PqqD, a small protein from the bacterial pathway that makes the cofactor PQQ, poses a mixed chemical problem. The site considered here, on a protein from Aliiruegeria, sets greasy residues (F31, L33, V36, V40, F75, L79) close to acids (E19, D34, D71, E78), with K82 at one side. A binder has to cover the grease without leaving the charges and the exposed backbone poorly matched.

Target, PqqD: MNATYATTDGVLESKLGDETVLLDMESGQYFGLDPVGSFVWHGLKDGKAPAEIIARLSEEFTDVPDSARADVVTFLRELAEKKLISPNA

The binder is a nanobody, and its residues are numbered straight along the chain shown, not by an antibody scheme. Its contacts come from two loops, CDR1 and CDR3. F101 in CDR3 lies among the target's F31, L33, F75, E78, L79, K82 and L84, while I102 beside it touches E19, G32, L33 and D34.

Starting nanobody: QVQLVESGGGLVQAGGSLRLSCAASGSIFRIHTMGWYRQAPGKQRELVAAIFSDGSIKYADSVKGRFTLSRDNAKNTVYLQMNSLKPEDTAVYYCNVNAGFIYWGQGTQVTVSS

A model of the two together, with the target as the first chain:
């Protein structure tokens, strides 16, 4: 899958160590991302397709499960459901 | 969406026991960590116990030997068995799940009277 995603305008981020806090300024909602979630989020902001982000998980983390592709797809769906990302045209 | 359902808090006399539970449900990016934090009035939220995906468990020094964290993987549920409770354990206890997103429960009050 080579599609890319745009992060939603008006989402501010702060780093807390390996974690990320996102603030959606329109809704006022906060979202915390753990280290793996932060890695995926920043890959999307850098314009990487999900396939590239998945391929790099084992470079950045130990004990990456065989289910990692499906897990990232699920996480992307949650990001989209929370209106934090959208697919690029 | 992930939902956390906490239960088991309440009022107990010093030396008593309580068992907290937290069940996670909904769409979950693979769970990396489940556990409990607590916050007493006027204090910062602190880790109590956490279980990691490899099964290892970390406890705060103040609860080692008195509290036991366990997990039922089939139900995505963690349990905190709290024995030999002290008034200092009085706090709101929050379930915490890390699974891409970080999820917090609503908190459950534990009050230990002397």
């Amino acid at each position: 899958m080579n599609a890319t995603y745009a992060t939603t305008d008006g989402v501010l981020e702060s780093k807390l160590g390996d974690e990320t806090v996102l603030l959606d300024m329109e809704s006022g909602q906060y979202f915390g991302l753990d280290p793996v979630g932060s890695f995926v989020w920043h890959g999307l902001k850098d314009g990487k397709a999900p396939a590239e982000i998945i391929a790099r998980l084992s470079e950045e983390f130990t004990d990456v499960p065989d289910s990692a592709r499906a897990d990232v797809v699920t996480f992307l769906r949650e990001l989209a459901e929370k209106k934090l990302i959208s697919p690029n045209a | 969406q992930v939902q956390l359902v906490e239960s088991g808090g309440g009022l107990v006399q010093a030396g008593g026991s309580l068992r907290l539970s937290c069940a996670a449900s909904g769409s979950i990016f693979r769970i990396h960590t489940m556990g409990w934090y607590r916050q007493a009035p006027g204090k910062q939220r602190e880790l109590v116990a956490a279980i990691f995906s490899d099964g290892s468990i970390k406890y705060a020094d103040s609860v080692k030997g008195r509290f036991t964290l366990s997990r039922d993987n089939a139900k995505n549920t963690v349990y905190l068995q709290m024995n030999s409770l002290k008034p200092e354990d009085t706090a709101v206890y929050y379930c915490n799940v890390n699974a891409g997103f970080i999820y917090w429960g609503q908190g459950t009050q534990v009050t230990v009277s002397s």

All structures and binding effects here are computed; none is measured. Each variant is compared with the template, meaning the best design so far, and a variant that ranks higher becomes the next template.

What happens with I28F/G100Y? In CDR1, I28 has no steady contact with the target. In CDR3, G100 has no side chain and meets the target's D34 through backbone hydrogen bonds.

Prediction: the variant ranks higher and becomes the template. Y100 keeps the backbone bonds to D34 and adds contacts with V36, G37, D71 and F75, while F28 only grazes D71 and T74. An aromatic ring probably suits this partly greasy surface, though the two mutations are not tested apart.

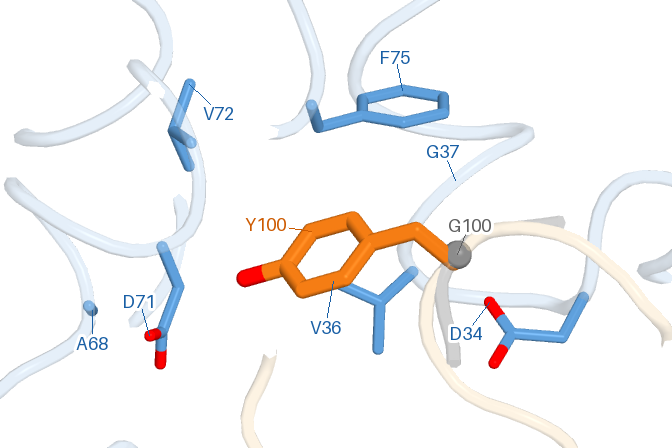
I28F/G100Y, showing G100Y near the target's D34, V36, D71 and F75; the old side chain is gray, the new one orange and the target's residues blue. Throughout, dashed lines are the polar contacts of just the one model drawn; the text counts only contacts that most of the models share.

What does Y100H/I102R do in CDR3? Y100 holds D34 by backbone bonds and covers V36, G37, D71 and F75. I102 touches E19, G32, L33 and D34, with a backbone-to-backbone bond to G32.

Prediction: this variant ranks far lower, so the template stays. The model finds no placement it trusts, which leaves no new contacts to read. One likely factor is arginine's charge where isoleucine met the greasy L33, but the mutations come as a pair.

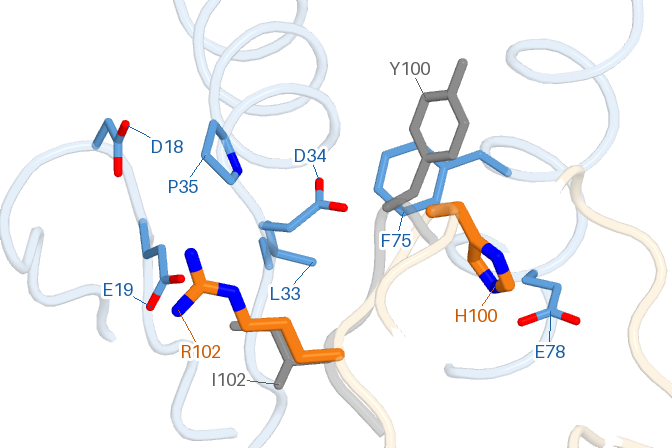
Y100H/I102R laid onto the template's pose, with the target's E19, L33, D34 and F75.

Does R30Q/Y100N suit the site? R30 in CDR1 rests on the target's P65, and Y100 in CDR3 has the contacts just described.

Prediction: it ranks far lower, and the template is unchanged. Again no dependable pose emerges. Asparagine is small and polar, so it probably cannot replace the tyrosine ring over V36 and F75; the share due to R30Q is unknown.

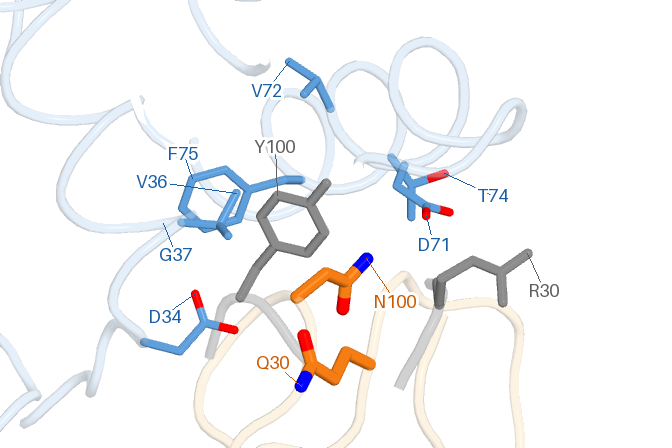
R30Q/Y100N near the target's D34, V36, D71 and F75.

How does F101L fare, as a single mutation? In the template, F101 of CDR3 touches the target's F31, L33, F75, E78, L79 and K82.

Prediction: the variant ranks lower, and F101 stays. L101 still reaches L33, F75 and E78 but gives up F31, L79 and K82. Leucine is greasy too, so the likely shortfall is its smaller size and missing ring. A gained hydrogen bond from the binder's Y103 to E78 does not make up for it.

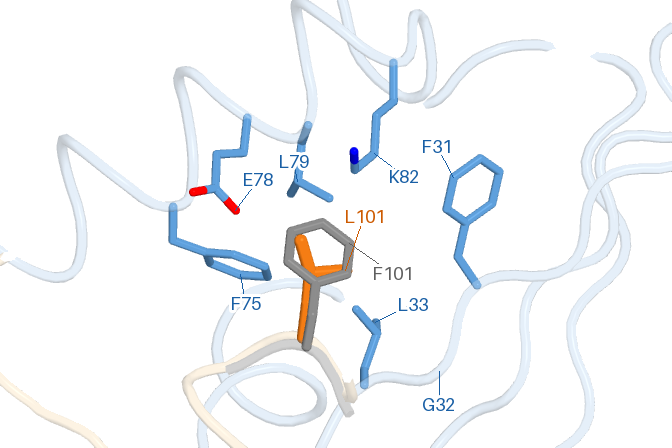
F101L near the target's F31, L33, F75, L79 and K82.

What about R30N/Y100R? As before, R30 sits on P65, while Y100 pairs its backbone bonds to D34 with side-chain contact to V36, G37, D71 and F75.

Prediction: it ranks far lower, and the template holds. The model offers no reliable pose. Acids D34 and D71 are nearby, yet an arginine at 100 is probably a poor match for V36 and F75. R30N may contribute as well.

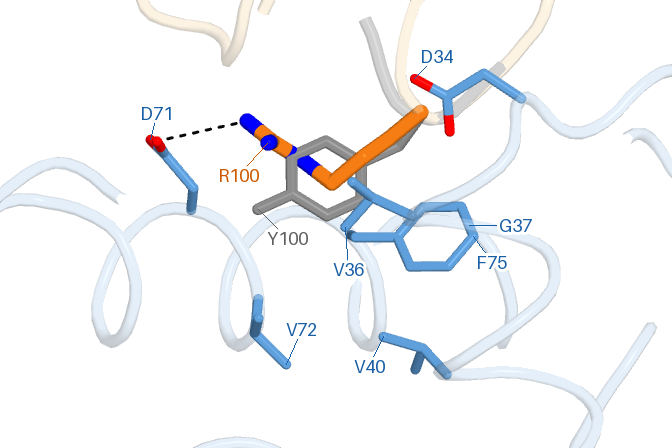
The Y100R mutation of this variant near the target's D34, V36, D71 and F75.

Could I102K work, with the acid E19 in reach? I102 touches the target's E19, G32, L33 and D34, and its backbone bonds to that of G32.

Prediction: the variant ranks lower, and I102 stays. K102 keeps every one of those contacts and adds a salt bridge with E19, so the contacts alone do not explain the drop. One possible reason is the cost of taking a charged side chain out of water and setting it beside L33.

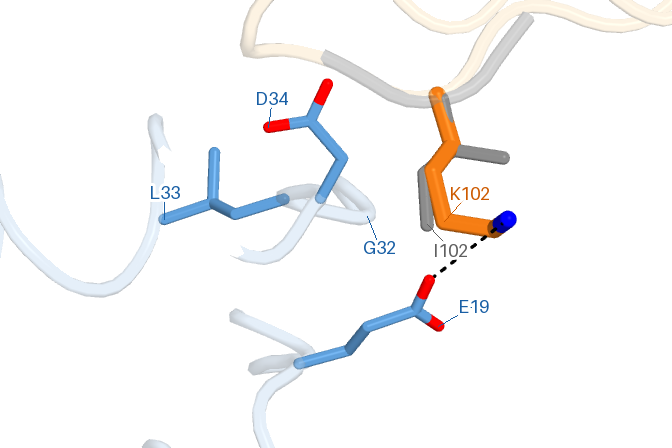
I102K near the target's E19, G32, L33 and D34.

What follows from F29S/R30H in CDR1? F29 lies against the target's T74, and R30 against P65.

Prediction: this variant ranks higher, and both mutations enter the template. The side chain of S29 hydrogen-bonds to the backbone of D71. H30 stays on P65, and its own backbone bonds to D71. The binder's Y103 also gains a hydrogen bond to E78. Small polar groups probably suit this exposed, acidic edge, but the credit cannot be divided between the two.

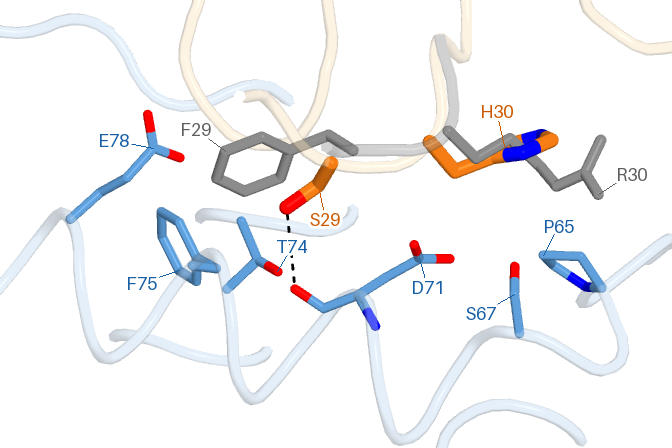
F29S/R30H near the target's P65, D71, T74 and E78.

Where does F28K/F101K lead? F28 in CDR1 merely brushes T74. F101 in CDR3 now touches L84 as well as F31, L33, F75, E78, L79 and K82.

Prediction: it ranks far lower, and the template remains. No trustworthy pose is found. A lysine at 101 would bring charge into mostly greasy surroundings, close to the like-charged K82, which is a plausible cause. The part played by F28K is not isolated.

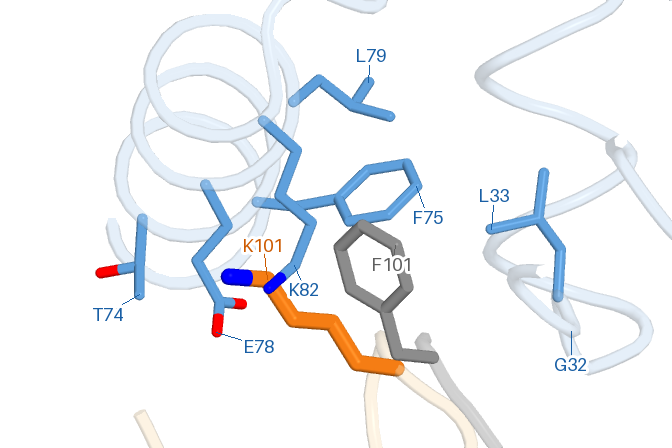
The F101K mutation of this variant, laid onto the template's pose, with the target's L33, F75, E78, L79 and K82.

What does D54S/N98L change? D54 in CDR2 sits near the target's D63, a pairing of like charges. N98 in CDR3 touches D34.

Prediction: the variant ranks lower, and neither mutation is kept. S54 makes no steady contact. L98 still touches D34, but the hydrogen bond from the binder's H32 to D34 disappears. A greasy leucine is probably a weaker partner for an acid than asparagine is, though the pair leaves this open.

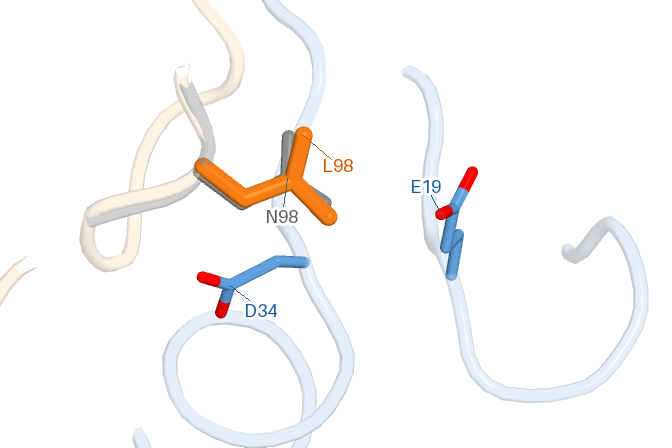
The N98L mutation of this variant near the target's E19 and D34.

And H32Y, on its own? H32 in CDR1 hydrogen-bonds to the target's D34 and rests on V36.

Prediction: it ranks higher, and Y32 joins the template. Y32 keeps the contact with V36 but loses the bond to D34. The binder's D54 also no longer sits close to D63. Tyrosine's larger aromatic ring may suit the greasy V36 well enough to outweigh the lost bond.

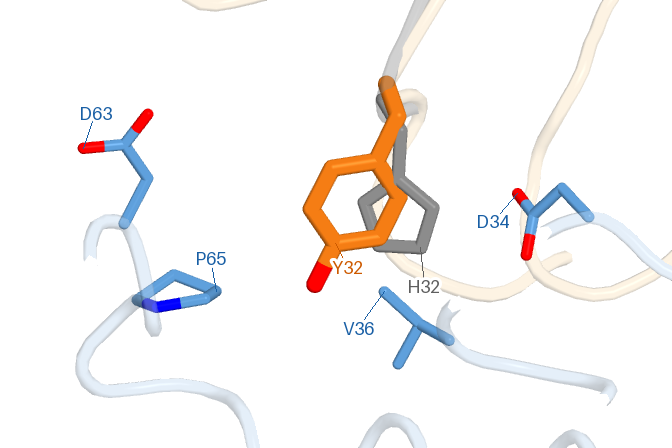
H32Y near the target's D34, V36, D63 and P65.

How does A99T/F101L rank? Both residues are in CDR3. The backbone of A99 bonds to D34, and F101 touches F31, L33, F75, E78, L79, K82 and L84.

Prediction: the variant ranks far lower, and the template stays. T99 only skims D34, while L101 keeps L33, F75, E78 and K82 but loses the rest. Elsewhere, S29 loses its bond to D71, Y32 its contact with V36, and N98 its contact with D34. Leucine's smaller size again probably matters; what A99T adds cannot be separated.

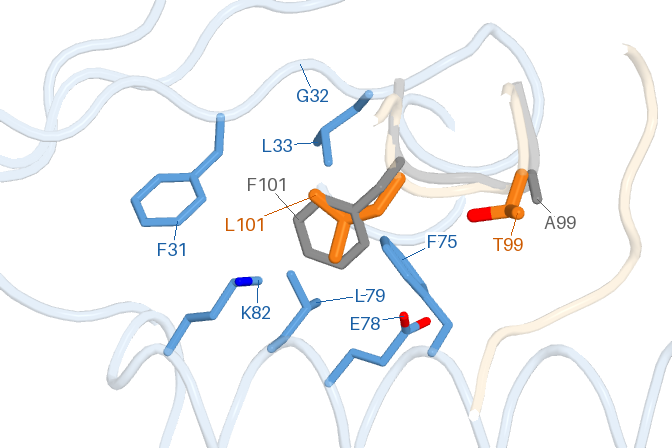
A99T/F101L near the target's F31, L33, F75, L79 and K82.

What becomes of F101D/Y103R? F101 has the same broad set of contacts, and its CDR3 neighbor Y103 hydrogen-bonds to the target's E78.

Prediction: it ranks far lower, and the template is kept. The model cannot settle the complex. An acid at 101 would probably sit badly among greasy residues and near E78, which is also negative. Arginine at 103 has a charge opposite to E78's, but that does not rescue the pair.

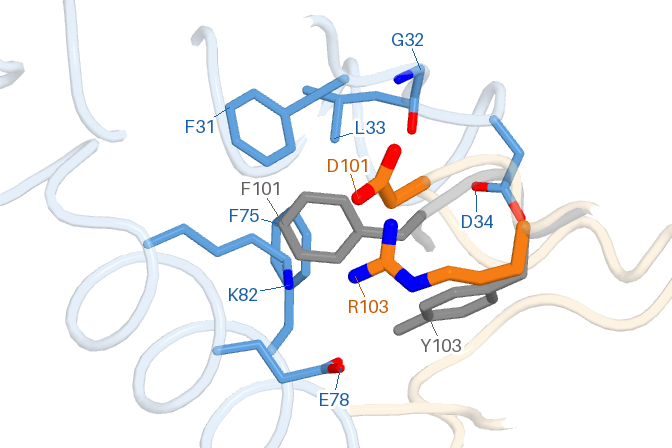
F101D/Y103R laid onto the template's pose, with the target's F31, L33, F75, E78 and K82.

Can Y100R/F101N hold the site? Y100 now touches V40 and V72 as well as V36, G37, D71 and F75, besides its backbone bonds to D34. F101 is unchanged.

Prediction: this one ranks far lower, and both aromatics stay. No pose is reliable enough to interpret. Two rings give way to one charged and one polar side chain, a likely mismatch with so much grease, though neither mutation can be blamed alone.

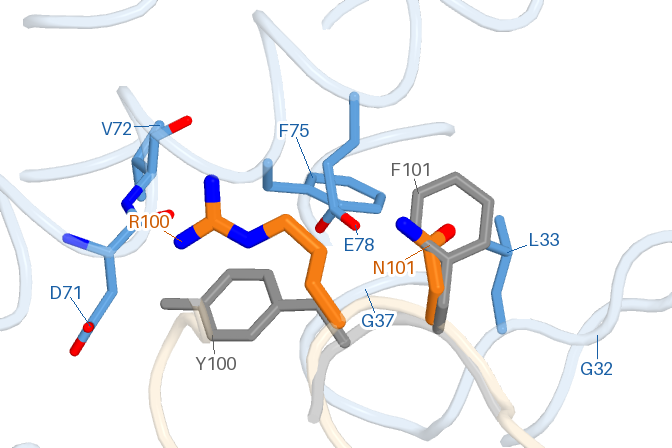
Y100R/F101N laid onto the template's pose, with the target's L33, G37, D71, V72 and F75.

Is I102W/Y103T a fit? I102 meets E19, G32, L33 and D34, and Y103 bonds to E78.

Prediction: the variant ranks far lower, and the template stands. Its pose is not dependable. Tryptophan is greasy but much bulkier than isoleucine, so crowding is possible, and threonine lacks tyrosine's ring. The pair does not show which matters more.

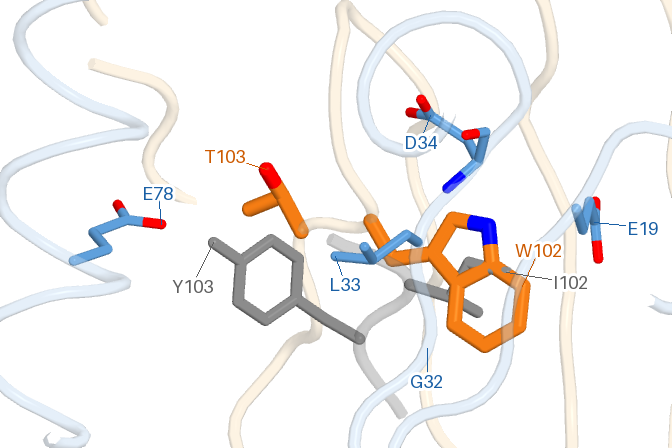
I102W/Y103T near the target's E19, G32, L33, D34 and E78.

What does H30V/F101Y bring? H30 in CDR1 rests on P65, with a backbone bond to D71. F101 still fills its place among the target's greasy residues.

Prediction: it ranks far lower, and neither mutation is adopted. The whole pose shifts. V30 has only faint contact with P65, S67 and D71, and Y101 loses F31 and L84. The bonds from S29 to D71 and from Y103 to E78 vanish too. Tyrosine's added hydroxyl may be unwelcome in a greasy setting, but H30V clouds the reading.

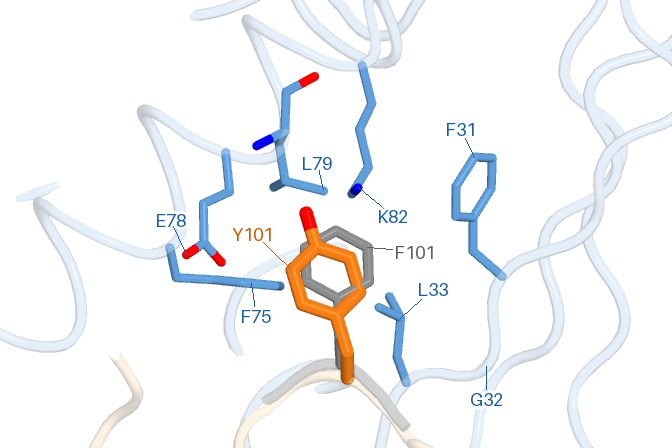
The F101Y mutation of this variant near the target's F31, L33, F75, E78 and L79.

Finally, how does F101Y/I102L compare? These neighbors in CDR3 carry the contacts already given: F101 on the greasy patch, and I102 along E19, G32, L33 and D34.

Prediction: the variant ranks far lower, leaving the template as it was. No steady pose appears. Both replacements resemble the originals, so the size of the drop is hard to explain. The added hydroxyl and leucine's different shape are possible factors.

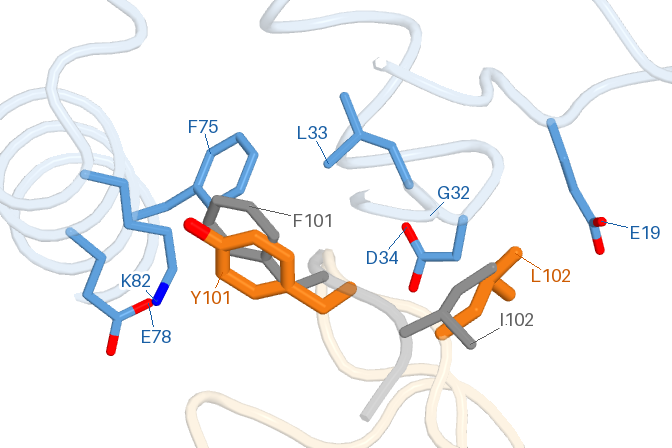
F101Y/I102L near the target's E19, L33, D34, F75 and E78.

The best design overall is therefore the template set by H32Y. It carries I28F, F29S, R30H, H32Y and G100Y, and is predicted to rank far higher than the starting nanobody.

Final nanobody: QVQLVESGGGLVQAGGSLRLSCAASGSFSHIYTMGWYRQAPGKQRELVAAIFSDGSIKYADSVKGRFTLSRDNAKNTVYLQMNSLKPEDTAVYYCNVNAYFIYWGQGTQVTVSS

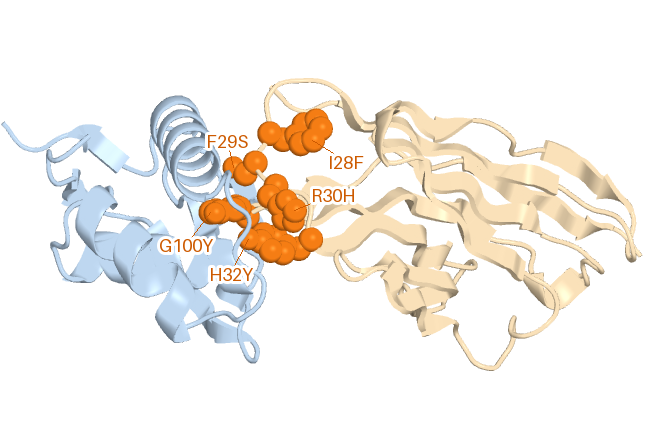
The whole final complex, target in pale blue and binder in pale orange, with the side chains that differ from the start as orange spheres.

What, then, does this target want from a binder? The predictions favor a CDR3 that carries most of the interface. Position 101 calls for phenylalanine: leucine alone ranks lower, and leucine, tyrosine, lysine, aspartate and asparagine all rank far lower in pairs. Position 100 favors tyrosine, whose ring covers V36, V40, V72 and F75 while its backbone holds D34; histidine, asparagine and arginine fail to hold a pose, though always with a second mutation. Position 102 favors isoleucine. Lysine there ranks lower even with its salt bridge, so an attractive charge pair is no guarantee.

Around this core, N98 and the backbone of A99 meet D34, and Y103 bonds to E78; keeping them is the cautious choice, since their replacements are tested only in pairs. In CDR1, tyrosine at 32 is favored over histidine by a direct comparison, and serine at 29 with histidine at 30 is favored as a pair that reaches D71. What to avoid, on these predictions, is charge or small polar side chains at 100 and 101, and trimming or decorating the ring at 101.